User: A methionine on a helix of the nuclease YbcO sits in the middle of the site this nanobody covers. What surrounds it?

Target sequence: MRQSKLTKAARGRECQVRIPGVCSGNPETTVLAHYRMAGTCGTGSKPHDLQGAWACSGCHDACDGRSKAVDRATARQYHAEGVMRTQALLISEGLVAA

Starting nanobody: QVQLVETGGGLVQAGGSLRLSCAASGNIFSFNWMGWYRQAPGKQRELVAAINKYGYTLYADSVQGRFTISRDNAKNAVYLQMNSLTPEDTAVYFCNAMRIGSGGSYEFYDYWGQGTQVTVSS

Predicted starting complex, target first:
Amino acid sequence: MRQSKLTKAARGRECQVRIPGVCSGNPETTVLAHYRMAGTCGTGSKPHDLQGAWACSGCHDACDGRSKAVDRATARQYHAEGVMRTQALLISEGLVAA
Amino acid sequence: QVQLVETGGGLVQAGGSLRLSCAASGNIFSFNWMGWYRQAPGKQRELVAAINKYGYTLYADSVQGRFTISRDNAKNAVYLQMNSLTPEDTAVYFCNAMRIGSGGSYEFYDYWGQGTQVTVSS
Repeated sequence: MRQSKLTKAARGRECQVRIPGVCSGNPETTVLAHYRMAGTCGTGSKPHDLQGAWACSGCHDACDGRSKAVDRATARQYHAEGVMRTQALLISEGLVAA
Repeated sequence: QVQLVETGGGLVQAGGSLRLSCAASGNIFSFNWMGWYRQAPGKQRELVAAINKYGYTLYADSVQGRFTISRDNAKNAVYLQMNSLTPEDTAVYFCNAMRIGSGGSYEFYDYWGQGTQVTVSS
């Protein structure tokens, strides 16, 4: 059993990544998409579940580099902003302690 | 009323360092995230670094390892230490703060500073 509380909390949620032209907006497809800070100096840390964004399937594919509709830099920026919005919602809903 | 005031910008030679500061003024604030965006001429504004009130950080790939964001919650302030600067870092740097609305909807409020110029000469 590897499913965390935060992974389950993503189900049915509104996408917070919201890449224009890619976002389906279908909450039934929403997953927790982990934001990796790799490819720069020094970091090898596993992403914590708090370093993740509620992402519909379209945005998740873009975040993982499987979409041709958006370049990687743009997807990375939307993904990071999605993490910020998702964390704020989790805290406001009491799913993450202050 | 919330005001964000940036300081620390200026001209620096390549390889140099600068430290940007952003302080929030006004009533007690509960910003979930504070951070820095930058905009070079002819380009879209892009995220540089962000930090939440618990110390979690996010960085753009282009600055990871060279820039460090920190936050002083007591002062409602953030700092961006910029090391190993290159001409590609030349931009107007904007402080940003974001909070979620208290109404239980997906309401997000963003606040922006006026920007501070950073110029890195070769």

Model: That is the target's Met84, numbering each chain sequentially rather than by an antibody scheme. The binder's Trp33, Ala50, Leu58 and Met98 gather around it, while other binder residues reach along the helix and into nearby loops. Every structure and binding outcome here is computed, not measured. Each variant is compared with the baseline, the best design up to that point.

User: Binder Ala50, in CDR2, rests against the target's Met84. Does changing alanine 50 to leucine strengthen binding?

Model: No, predicted binding gets much weaker, and no reliable binding arrangement emerges. Leucine would suit methionine chemically, but there is probably too little room for it.

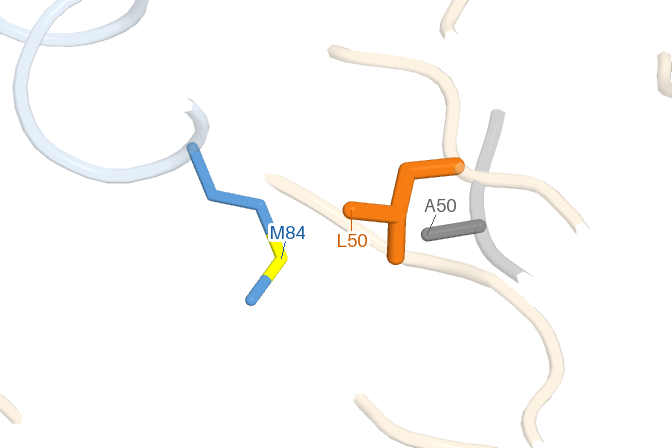
Alanine 50 to leucine beside target Met84, with the old side chain gray, the new one orange and target residues blue. Dashes in these pictures mark polar contacts in a single prediction; a bond that most other predictions lack is treated as absent in the text.

User: Binder Leu58 touches the target's Tyr35, Ala80, Val83 and Met84. Could leucine 58 to tyrosine weaken the interaction?

Model: Yes, it likely weakens it. Tyrosine keeps Tyr35 and Ala80 and reaches Met37, but loses Val83 and Met84. A salt bridge from binder Asp61 to target Arg72 also disappears. The flat ring seems to fit this hydrophobic patch less well than branched leucine.

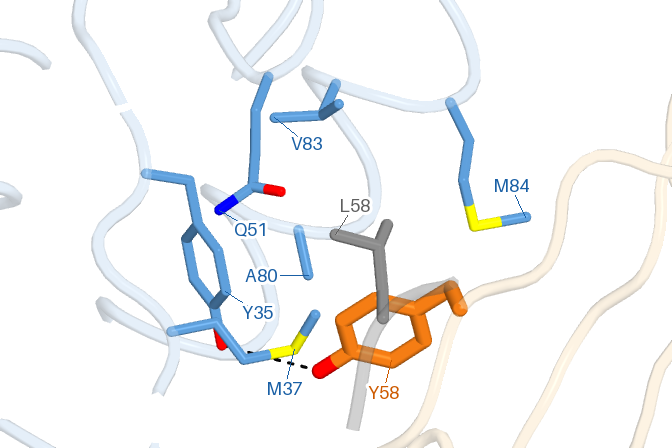
Leucine 58 to tyrosine among target Tyr35, Met37, Ala80, Val83 and Met84.

User: Binder Tyr56 lies against Leu50 in a target loop. Does tyrosine 56 to aspartate reduce the binder's hold?

Model: Yes, the predicted hold is greatly reduced, with no dependable placement on the target. A charged carboxylate is probably costly to strip of water beside a leucine.

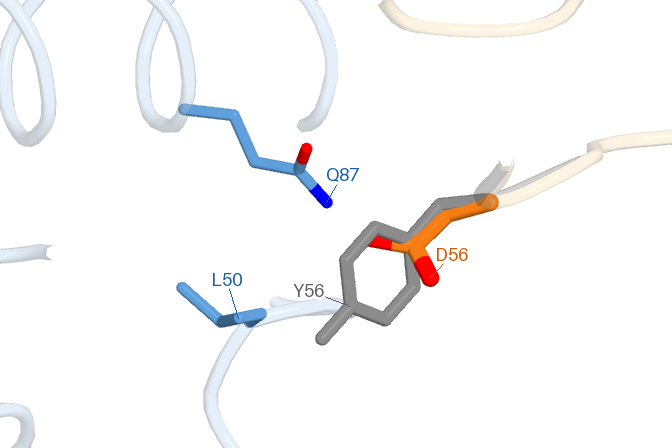
Tyrosine 56 to aspartate, laid onto the baseline pose near target Leu50 and Gln87.

User: Binder Trp33, in CDR1, hydrogen-bonds to the target's Met84 backbone and touches Met84 and Gln87. Phe108, in CDR3, covers target Arg85 and Leu89. Does tryptophan 33 to tyrosine, with phenylalanine 108 to arginine, strengthen binding?

Model: No, computed binding gets much weaker, and the complex is uncertain. Tyrosine may not reproduce the indole's hydrogen bond, and arginine would bring like charges together, but this pair cannot separate those explanations.

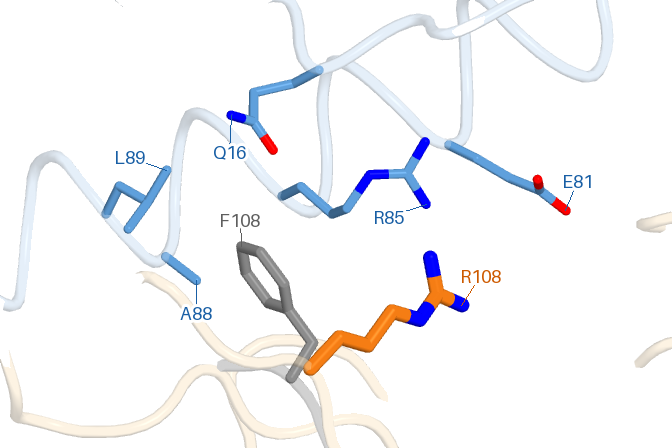
Phenylalanine 108 to arginine, laid onto the baseline pose near target Glu81, Arg85 and Leu89.

User: Binder Asn32 touches target Ala88, and Ile100 touches Ala88, Leu89 and Ser92. Could asparagine 32 to isoleucine, with isoleucine 100 to arginine, weaken the interaction?

Model: Yes, it likely weakens it greatly, leaving no trustworthy model of the complex. A charge on that largely nonpolar stretch of helix is a plausible cause, though either replacement could be responsible.

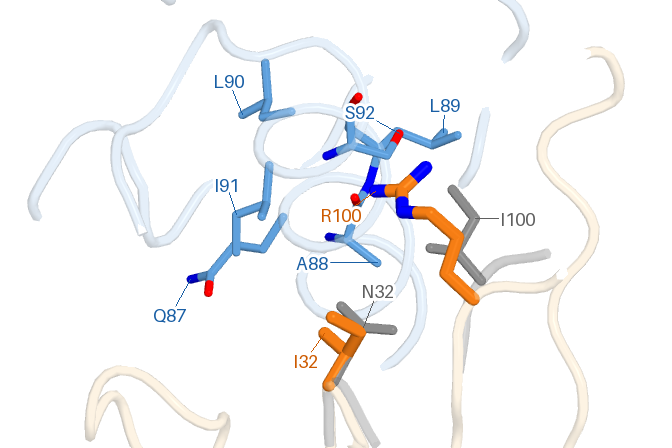
Asparagine 32 to isoleucine and isoleucine 100 to arginine, laid onto the baseline pose near target Ala88, Leu89 and Ser92.

User: Binder Asn52 hydrogen-bonds to target Gln87, and Leu58 occupies the patch by Val83 and Met84. Does asparagine 52 to arginine, with leucine 58 to tyrosine, reduce the hold?

Model: Yes, the modelled hold is greatly reduced, and the binder finds no convincing position. Tyr58 alone costs less, so the long arginine may add crowding, although it is not tested separately.

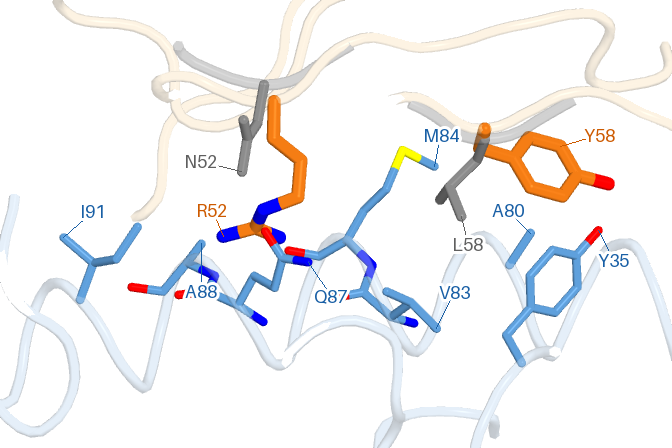
Asparagine 52 to arginine and leucine 58 to tyrosine, laid onto the baseline pose near target Val83, Met84 and Gln87.

User: Back to binder Phe108, over the target's Arg85 and Leu89. Does phenylalanine 108 to arginine alone strengthen binding?

Model: No, predicted binding gets much weaker, again without a credible arrangement. This replacement is enough by itself, presumably because it removes a ring from Leu89 and puts positive charge beside Arg85. The effect of Tyr33 remains unknown.

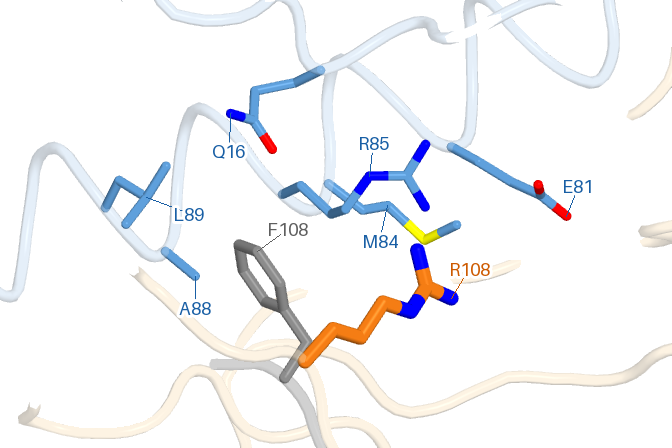
Phenylalanine 108 to arginine alone, laid onto the baseline pose near target Arg85, Ala88 and Leu89.

User: Binder Tyr54, in CDR2, touches target Ile91 and Ala98. Could tyrosine 54 to leucine weaken the interaction?

Model: Unlikely; it should strengthen it, and this variant becomes the baseline. Leucine keeps both partners, while binder Asp61 loses its salt bridge to target Arg72. The contacts don't explain the gain, though a compact aliphatic side chain may fit these nonpolar neighbours better.

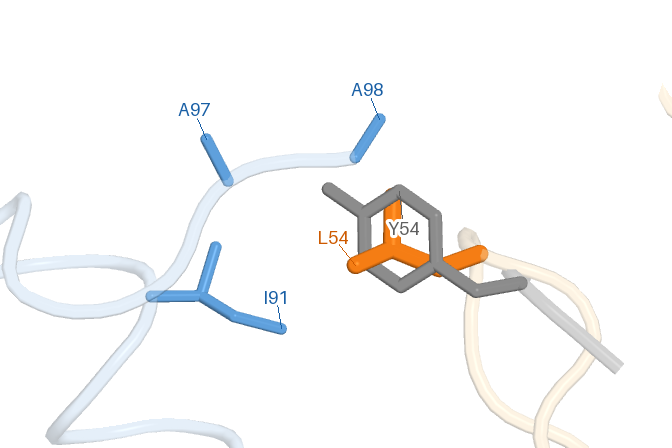
Tyrosine 54 to leucine beside target Ile91, Ala97 and Ala98.

User: In this baseline, binder Tyr106 in CDR3 hydrogen-bonds to target Arg13, touches Glu14 and Leu89, and has a backbone hydrogen bond with Arg18. Does tyrosine 106 to tryptophan reduce the hold?

Model: No, the predicted hold is about the same, so the baseline stays. Tryptophan makes no lasting contact with the target, which suggests that the tyrosine's contacts contribute little overall.

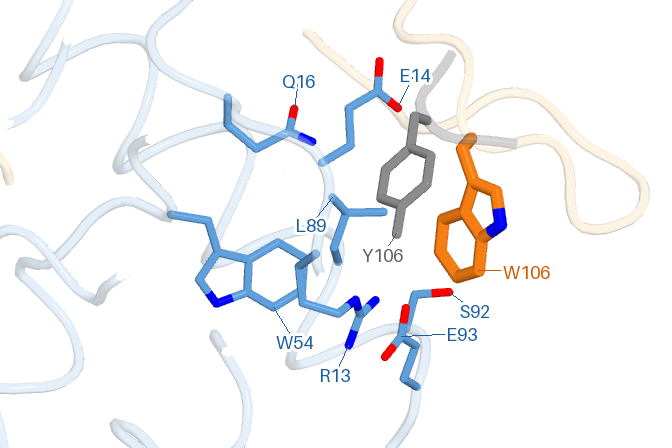
Tyrosine 106 to tryptophan near target Arg13, Glu14 and Leu89.

User: Binder Tyr56 now touches target Leu50, Gln51 and Gln87 and hydrogen-bonds to Gln51, while Tyr106 has the contacts just described. Does tyrosine 56 to leucine, with tyrosine 106 to serine, strengthen binding?

Model: Yes, it strengthens predicted binding, and both replacements join the baseline. Leu56 keeps all three neighbours without the hydrogen bond, and Ser106 only grazes target Arg18. Binder Tyr59 regains contact with target Tyr35 and Met37, while Asn52 loses its hydrogen bond to Gln87. Leucine plausibly suits the target's Leu50, but neither replacement can take the credit alone.

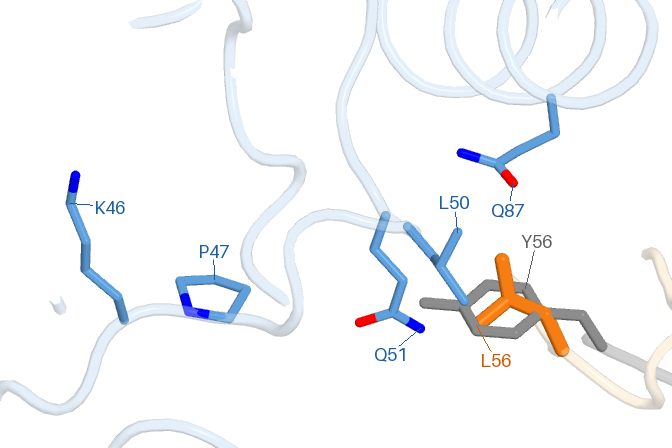
Tyrosine 56 to leucine beside target Leu50, Gln51 and Gln87.

User: Binder Tyr59 touches target Met37 and hydrogen-bonds through its backbone to Tyr35. Could tyrosine 59 to phenylalanine weaken the interaction?

Model: Unlikely; it should stay similar, and the baseline keeps tyrosine. Both contacts survive, so the hydroxyl appears dispensable.

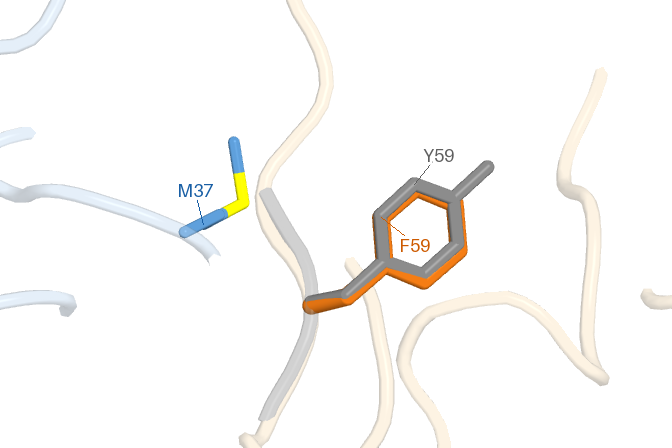
Tyrosine 59 to phenylalanine beside target Met37.

User: With those same contacts in play, does tyrosine 59 to tryptophan reduce the hold?

Model: No, the computed hold is essentially unaffected, and tyrosine stays. Tryptophan keeps both contacts and adds target Thr40, while binder Leu47 reaches Met84 and Leu58 reaches Met37. Any of these aromatic rings seems adequate, perhaps because the hydrogen bond comes from the backbone.

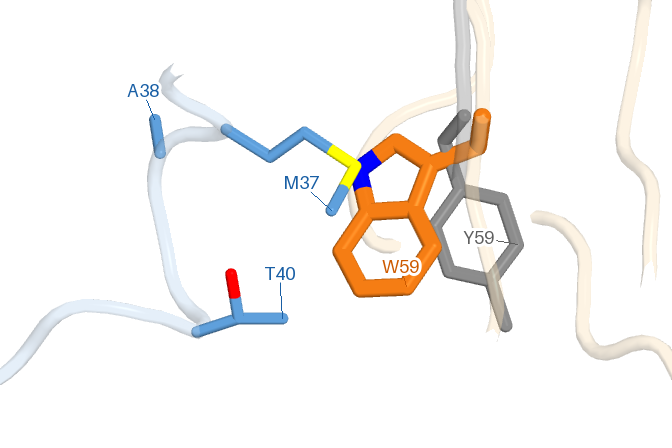
Tyrosine 59 to tryptophan near target Met37, Ala38 and Thr40.

User: Binder Asn32 touches only target Ala88. Does asparagine 32 to phenylalanine strengthen binding?

Model: No, predicted binding gets weaker. The ring touches Gln87, Ala88 and Ile91, binder Asn52 recovers its hydrogen bond, and Met98 and Phe108 reach Ala88. However, binder Leu54 loses Ile91 and Leu56 loses Gln87. The ring may gain its contacts by displacing better-placed neighbours.

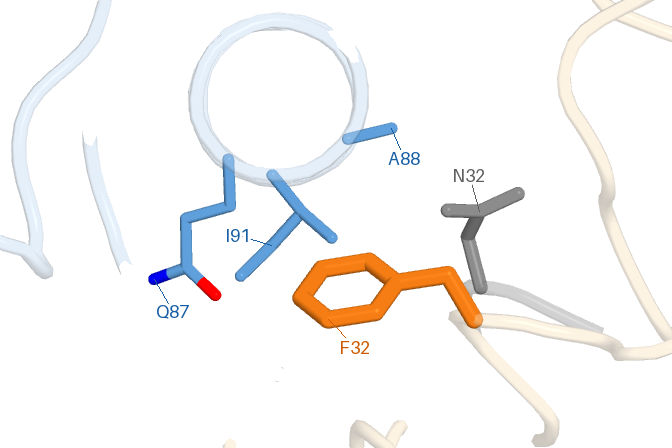
Asparagine 32 to phenylalanine beside target Gln87, Ala88 and Ile91.

User: Binder Ser106 just brushes target Arg18. Could serine 106 to alanine weaken the interaction?

Model: Unlikely; it should stay similar, so serine remains. Alanine touches target Leu89, and binder Phe108 picks up Ala88, without a clear benefit. Position 106 again looks peripheral.

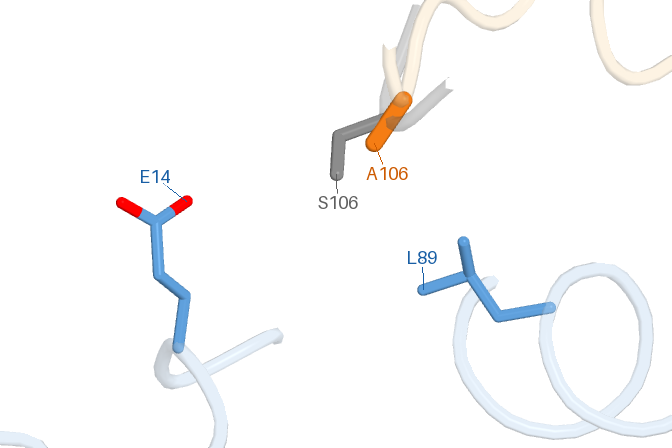
Serine 106 to alanine near target Glu14 and Leu89.

User: Binder Asn52 now makes only glancing contact with target Gln87 and Ile91. Does asparagine 52 to serine reduce the hold?

Model: No, the predicted hold becomes firmer, and this is the new baseline. Serine restores the hydrogen bond to Gln87. Binder Leu54 takes over from Leu56 in touching Gln87, and Leu47 reaches target Met84. A shorter polar side chain probably makes the bond more easily in this space.

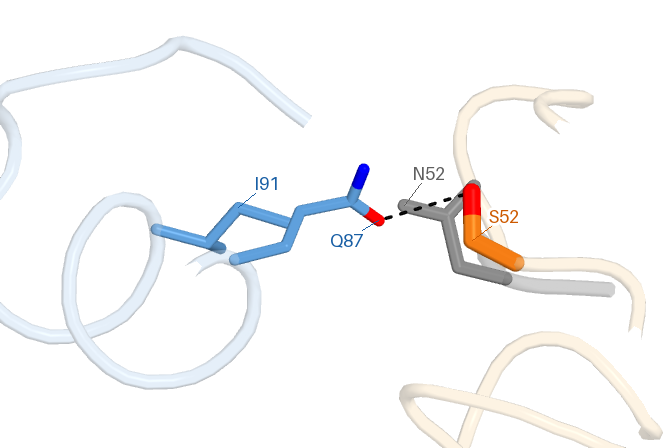
Asparagine 52 to serine beside target Gln87 and Ile91.

User: Binder Leu54 touches target Gln87, Ile91 and Ala98, and Leu56 touches Leu50 and Gln51. Does leucine 54 to tyrosine, with leucine 56 to tyrosine, strengthen binding?

Model: No, modelled binding gets weaker, so the leucines stay. Tyr54 touches Ile91 and Ala98, and Tyr56 touches Leu50 and Gln87. Binder Leu58 and Gln64 gain contacts, but Ser52 loses its hydrogen bond and Lys53 leaves target Ile91. The rings may crowd CDR2. That fits the earlier result at position 54, without isolating position 56.

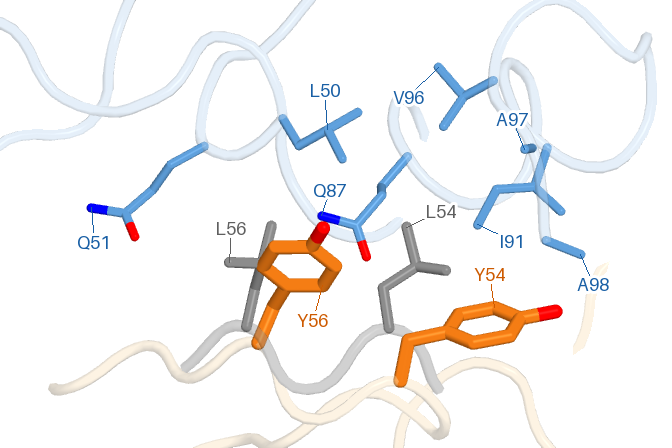
Leucine 54 to tyrosine and leucine 56 to tyrosine near target Leu50, Gln87, Ile91 and Ala98.

User: Binder Ser105 skims target Leu89, while Phe108 covers Arg85 and Leu89. Could serine 105 to proline, with phenylalanine 108 to glycine, weaken the interaction?

Model: Yes, it likely weakens it, and neither replacement is kept. Proline settles against Leu89, but glycine has no stable contact with the target. Losing the ring is a plausible cause, though both replacements may also reshape CDR3.

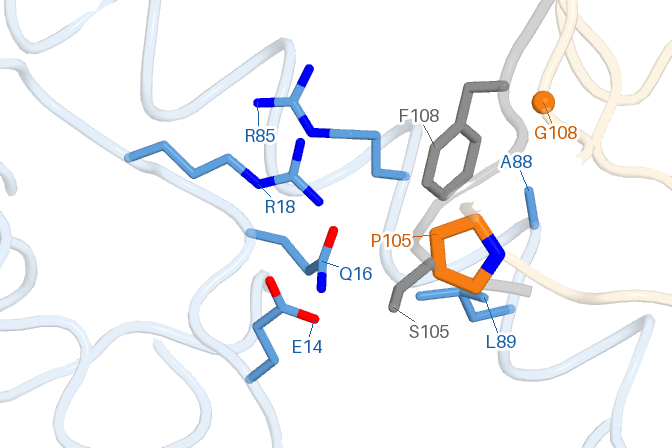
Serine 105 to proline and phenylalanine 108 to glycine near target Arg85, Ala88 and Leu89.

User: Which design comes out best overall?

Model: The one carrying Ser52, Leu54, Leu56 and Ser106. It is predicted to bind far better than the start, with a confidently modelled interface.

Final nanobody: QVQLVETGGGLVQAGGSLRLSCAASGNIFSFNWMGWYRQAPGKQRELVAAISKLGLTLYADSVQGRFTISRDNAKNAVYLQMNSLTPEDTAVYFCNAMRIGSGGSSEFYDYWGQGTQVTVSS

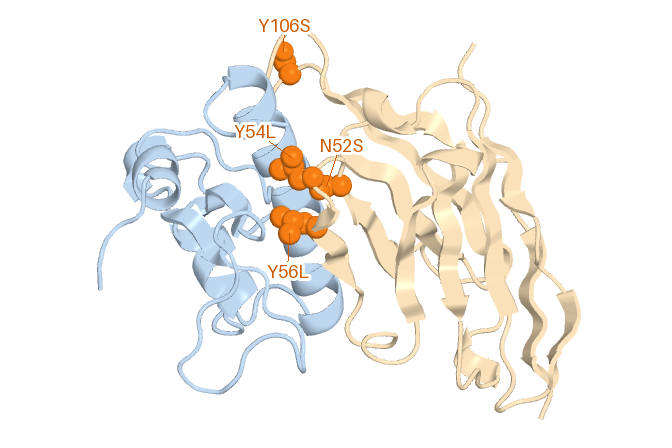
The whole final complex, with the target pale blue, the binder pale orange and side chains that differ from the start as orange spheres.

User: What does this target want from a binder?

Model: The predictions favor a close, mostly nonpolar fit along its helix. Around target Met84, that means a small residue at binder position 50 and leucine at 58, alongside Trp33 and Met98. Farther along, Ile100 and Phe108 cover target Leu89. In CDR2, they favor a short hydrogen-bonding residue at 52 for Gln87, leucine at 54 for Ile91 and Ala98, and, less certainly, leucine at 56 for Leu50.

The framework adds polar contacts, including binder Tyr37 to target Glu81 and Asp61 to Arg76, though no variant replaces these residues. Position 59 accepts different aromatic rings, and 106 tolerates both large and small side chains.

The predictions argue against extra bulk at 32, 50 and 58, aspartate at 56 and arginine at 108. Arginine at 52 or 100 is suspect, but only from paired replacements. Added contacts alone do not reliably improve predicted binding, so a side chain that fits its space is the better choice.